# Reading a nanobody interface with a Flavobacteriaceae protease

Target, a secreted Zn-dependent protease from Flavobacteriaceae: MNKIILLLFLVVSISSLSQETNYIDNDTVLSWDMTRKLKWVDFKGVKDTTNYSRHGAVTNYSLYLFPKKIYPKDYEKINVIPLMYKNTSWSVDESVGLLLHEQLHFDIAELYARKIRKCFEELKKGGENNIYTYIKIANELDFQCTEYQKLYDSETRHGQIGLRQLAWQRKIARELNELMNYSYKAKLKDIQN

Starting binder, a 123-residue nanobody (VHH): QVQLQESGGGLVQPGGSLRLSCAASGDTSNIYVVGWYRQAPGHQRELVAVKSDDGDTEYTESVKGRFTISRDNARKMVYLQMNSLKPEDTAVYYCNALGDSTSGGRERLEMYWGQGTQVTVSS

The site on the target combines a strand region (N60 to L65, with Y85), a loop (P67 to K73) and a helical face including Y132, I135, N139 and D142. The binder's CDR1 and CDR2 meet the loop, while CDR3 spans the strands and the helical face. Numbering is sequential along each chain and follows no antibody scheme.

All structures and binding outcomes here are computed, not measured. Each design is built from, and compared with, the best so far, called the incumbent.

## 1. G104K + R106Y

In CDR3, the backbone of G104 hydrogen-bonds to target N60. Binder R106 hydrogen-bonds to target N60 and the Y61 backbone, and lies against both, as well as S62 and Y85.

In this variant, the predicted interaction is greatly weakened, so the starting design remains the incumbent. No reliable binding arrangement emerges. Lysine may restrict the loop, or tyrosine may lack arginine's reach; the pair cannot separate these explanations.

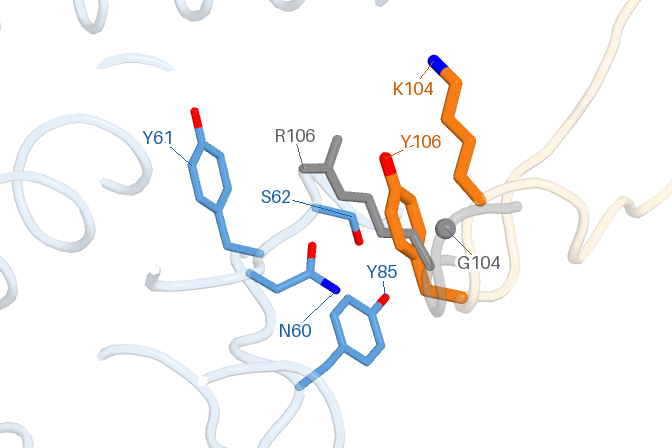
G104K + R106Y near target N60, Y61, S62 and Y85, with old side chains gray, new ones orange and target residues blue. Each close-up shows one of several predicted models, with close polar atoms joined by dashes; some don't hold up in repeat predictions, and the text doesn't count them.

## 2. Y32I

Y32, in CDR1, rests against target K69, I70 and Y71 and hydrogen-bonds to the I70 backbone.

The computed outcome is strongly negative for binding, and Y32 stays. The model finds no convincing placement for the binder. Isoleucine has neither a flat ring nor a hydroxyl, which probably costs both packing and the hydrogen bond.

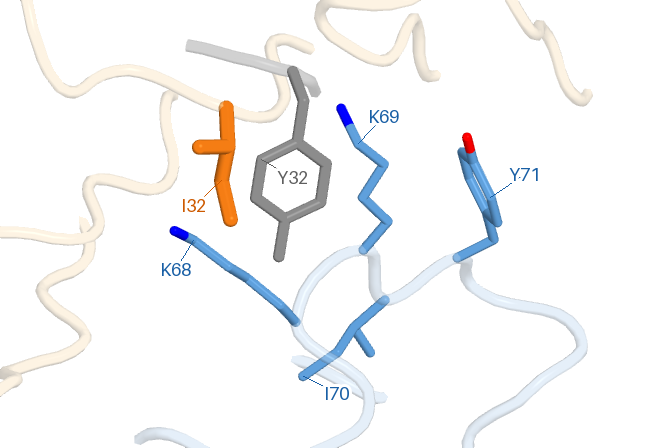
Y32I beside target K68, K69, I70 and Y71.

## 3. N96E

N96, at the base of CDR3, has no persistent contact with the target.

In the modelled complex, the variant binds far less favorably than the incumbent and is discarded. E96 makes no lasting contact either, so contacts do not explain the loss. A charge may be poorly accommodated in this part of the binder.

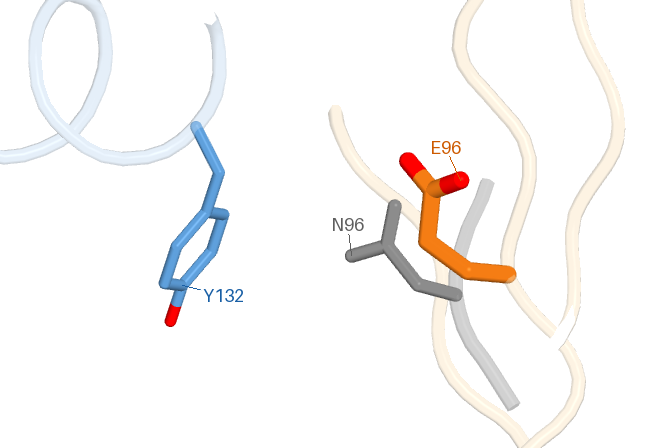
N96E near target Y132.

## 4. V50L

V50, in CDR2, sits against target P72.

This binder is predicted to bind about as strongly as the incumbent, which is retained. L50 still meets the proline, while binder D54 loses its salt bridge to target K73 and binder L98 leaves target I135. The larger hydrophobic side chain appears tolerated but brings no net benefit.

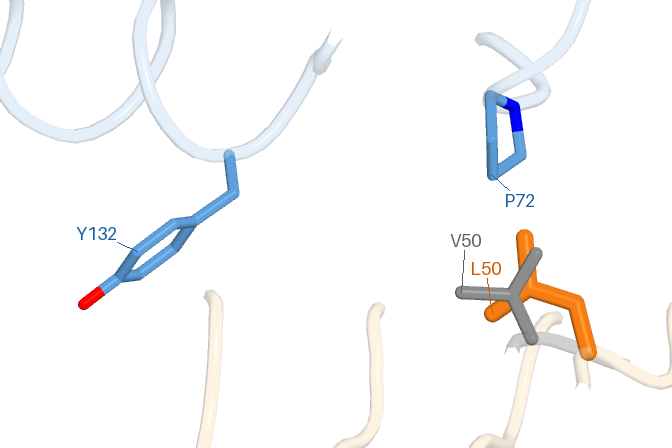
V50L with target P72 and Y132.

## 5. D53R

D53, in CDR2, forms a salt bridge with target K69 and a hydrogen bond with target Y71.

With arginine here, the modelled interaction is much weaker, and D53 stays. The complex has no dependable arrangement. Reversing the charge probably turns attraction to the target's lysine into repulsion.

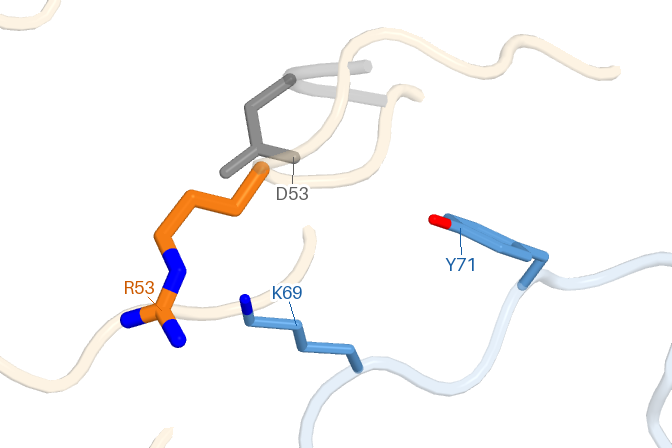
D53R beside target K69 and Y71.

## 6. R106G

This replacement removes the CDR3 side chain that contacts target N60, Y61, S62 and Y85.

Against the incumbent, the computed result is sharply negative, and the design is dropped. The binder cannot be placed with confidence. Because R106 changes alone, the loss can be assigned to this position: glycine supplies none of arginine's packing or side-chain hydrogen bonding, and may also loosen the loop.

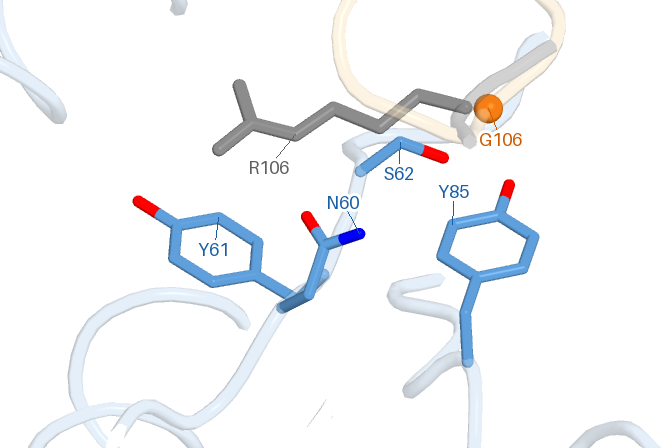
R106G with target N60, Y61, S62 and Y85.

## 7. G105T

G105, in CDR3, only grazes target N60, Y85 and T88.

The variant is modelled to bind far less favorably, so glycine is retained. No trustworthy pose is obtained. A residue with little contact can still matter: the loop may need glycine's backbone freedom, or have no room for a side chain.

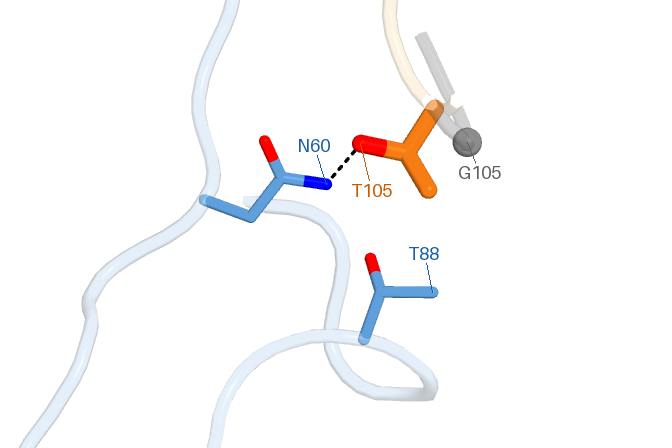
G105T near target N60 and T88.

## 8. D54M + G105Q

D54, in CDR2, lies against target Y71 and pairs with target K73. Binder G105 lightly brushes target N60, Y85 and T88.

This binder is expected to bind much more weakly than the incumbent and is set aside. Its position on the target is unresolved. The result fits a need for glycine at 105, although methionine also removes a charge pair and may share the cost.

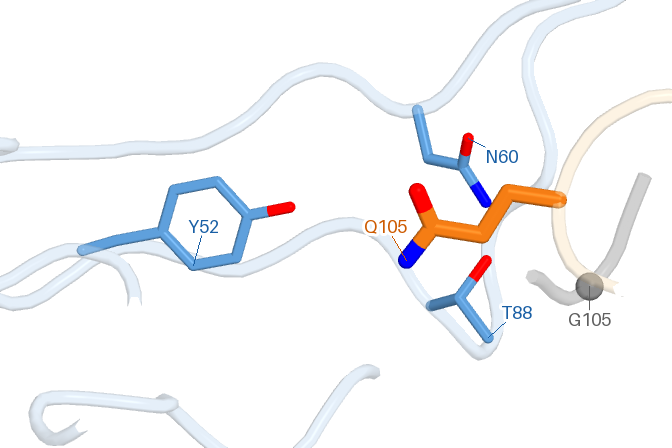
G105Q near target Y52, N60 and T88.

## 9. V50M + R108N

In CDR2, V50 contacts target P72; in CDR3, R108 forms a salt bridge with target D142.

The predicted interaction is weakened, and neither replacement is kept. M50 still meets P72, but N108 merely skims target L63 and N139. Binder D54, L98 and R106 also lose some packing. The missing salt bridge is a plausible cause, though methionine's effect is not isolated.

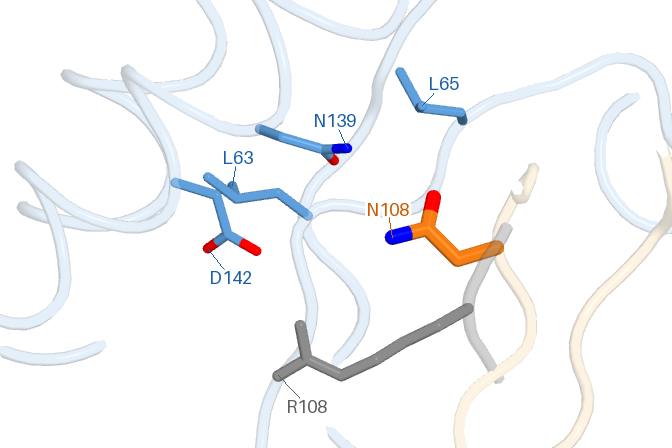
R108N with target L63, L65, N139 and D142.

## 10. V33L

V33, in CDR1, lies against target Y71 and P72.

The computed outcome is positive for binding, and V33L becomes the incumbent. L33 contacts Y71 but not P72, and the backbone of binder G105 gains a hydrogen bond to target T88. Binder D53 loses its bond to target Y71, and D54 releases target Y71 and K73. Leucine may fit the loop better, but these contacts alone do not account for the gain.

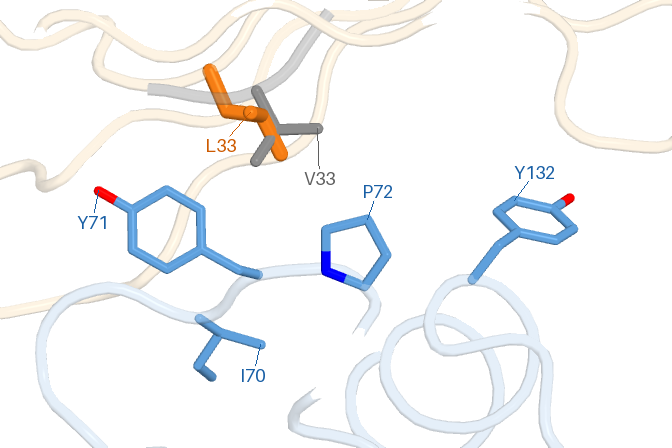
V33L with target I70, Y71, P72 and Y132.

## 11. D100R + E107D

Both positions lie in CDR3. In the incumbent, D100 only brushes target K68 and K69. E107 rests on target Y64 and Y85, and its backbone hydrogen-bonds to target S62 and Y85.

In the modelled complex, this variant binds more favorably, and both replacements join V33L in the incumbent. R100 lies along target Y64 and K68 and hydrogen-bonds to the L65 and K68 backbone. D107 preserves the glutamate's contacts, and binder D53 regains its bond to target Y71. Arginine's reach toward backbone carbonyls is a likely advantage, though this pair cannot apportion the credit.

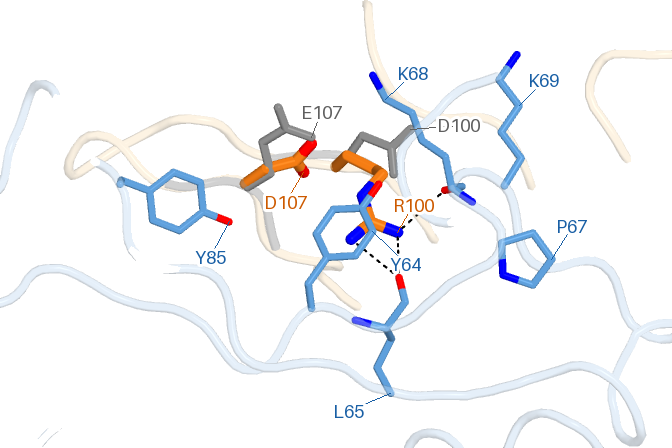
D100R + E107D with target Y64, L65, P67, K68, K69 and Y85.

## 12. Y32E

Binder Y32 still lies across target K69, I70 and Y71, hydrogen-bonded to the I70 backbone.

This binder is predicted to bind far more weakly, so tyrosine stays. E32 makes only glancing contact with target K68 and K69. Binder D54 gains a salt bridge to K69, but D53, G105 and R106 each lose contact. Together with Y32I, this suggests that neither aliphatic bulk nor a complementary charge can substitute for the ring and hydroxyl.

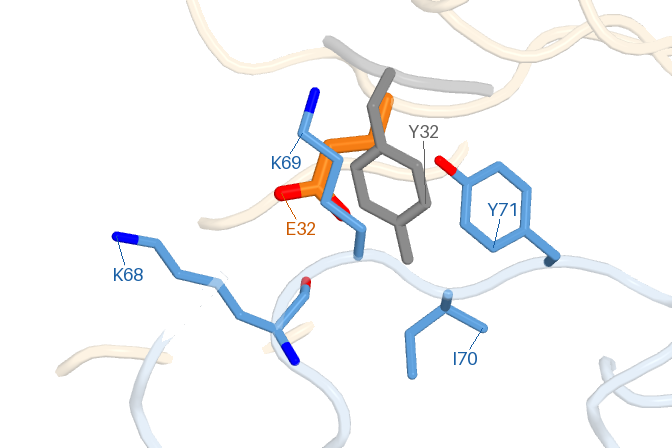
Y32E beside target K68, K69, I70 and Y71.

## 13. R106Y + D107M

In CDR3, R106 hydrogen-bonds to the target's Y61 backbone and rests on S62 and Y85. Binder D107 contacts target Y64 and Y85, with backbone bonds to S62 and Y85.

The modelled interaction is weakened, and the incumbent stands. Y106 scarcely reaches target N60, and M107 retains only Y64. Binder L47 gains contact with target P72, while binder D53 and G105 lose hydrogen bonds. The loop probably loses its fit along the strands, with either replacement potentially responsible.

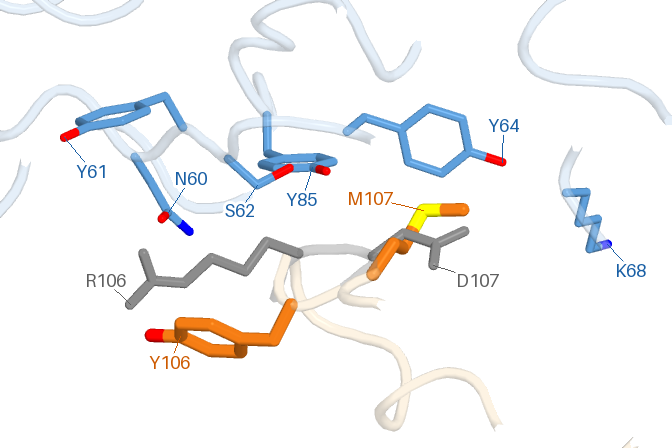
R106Y + D107M with target N60, Y61, S62, Y64, K68 and Y85.

## 14. T102I

T102, in CDR3, has no sustained contact with the target.

The computed outcome is essentially flat, and T102 is retained. I102 also stays clear of the target. Binder R106 gains packing on target N60 and Y61, while binder G105, R106 and D107 lose hydrogen bonds. These shifts may roughly cancel.

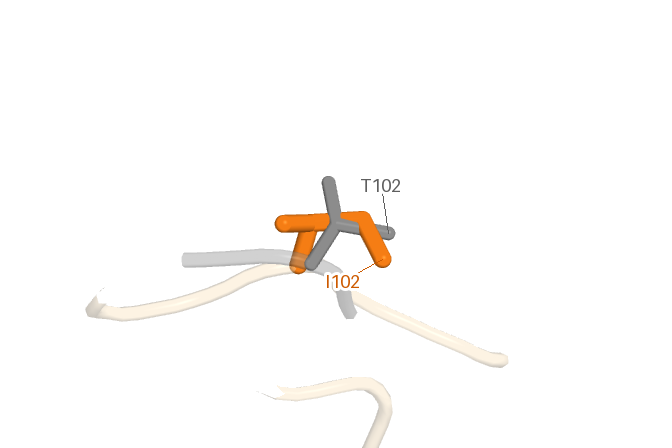
T102I, with no target residue close enough to be drawn.

## 15. M111V

M111, late in CDR3, rests on target Y132 and I135.

The variant is modelled to bind more favorably, and M111V is added to the incumbent. V111 keeps both contacts. Binder N96 and L98 now also lie against target Y132, with N96 hydrogen-bonding to it. Binder S52 and D53 lose contact with target Y71, and G104 with target N60. The compact valine probably lets its neighbors close around the target's tyrosine.

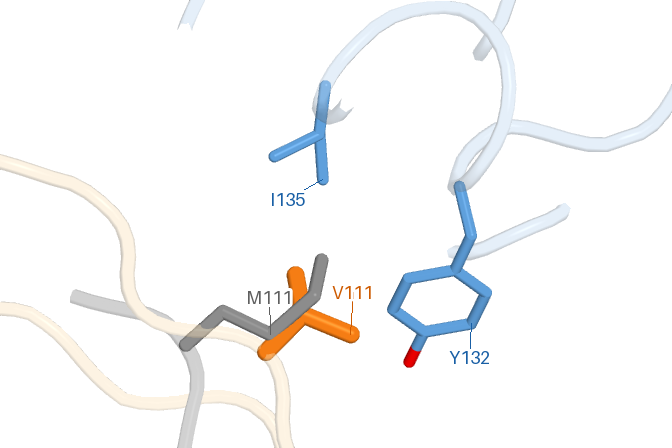
M111V with target Y132 and I135.

## 16. R100D

This replacement restores the original CDR3 aspartate. In the incumbent, R100 lies along target Y64 and K68 and hydrogen-bonds to the backbone of L65, P67 and K68.

This binder is predicted to bind more weakly, so R100 stays. D100 only grazes target K68 and K69, and contacts elsewhere in CDR3 are reshuffled. The reversal isolates a benefit of arginine: even beside target lysines, its reach and backbone bonding appear more useful than a short acidic side chain.

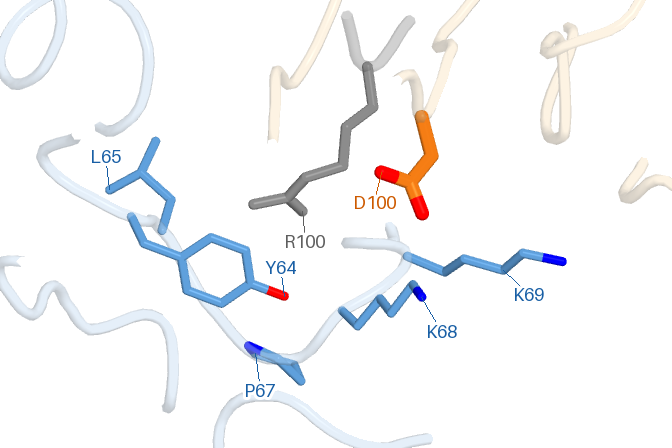
R100D with target Y64, L65, P67, K68 and K69.

## The resulting binder

The best design carries V33L + D100R + E107D + M111V. It is predicted to bind far better than the starting nanobody, with a confidently modelled interface.

Final sequence: QVQLQESGGGLVQPGGSLRLSCAASGDTSNIYLVGWYRQAPGHQRELVAVKSDDGDTEYTESVKGRFTISRDNARKMVYLQMNSLKPEDTAVYYCNALGRSTSGGRDRLEVYWGQGTQVTVSS

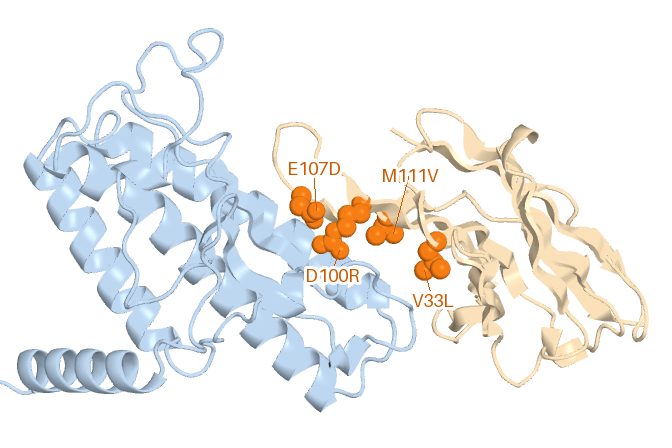
The final complex, with the target pale blue, the binder pale orange and side chains that differ from the start as orange spheres.

## What this target wants

At the target's loop, the predictions favor tyrosine at binder position 32, leucine at 33 against target Y71 and P72, and an acid at 53 facing target K69. Valine or leucine suits binder position 50.

Along the strands, they favor arginine at binder positions 100 and 106, where a long hydrogen-bond donor can reach the target's backbone, and glycine at 105. Aspartate at 107 is compatible, though its own benefit is unproven.

On the helical face, they favor hydrophobic packing around target Y132 and I135. A compact valine at binder position 111 leaves room for N96 and L98, alongside L109 and framework Y37 and W113.

The predictions argue against replacing binder Y32 with isoleucine or glutamate, reversing the charge at 53, placing an acid at 96 or 100, adding a side chain at 105, or removing the one at 106. Keeping G104 and R108 is prudent, although each was changed only as part of a pair.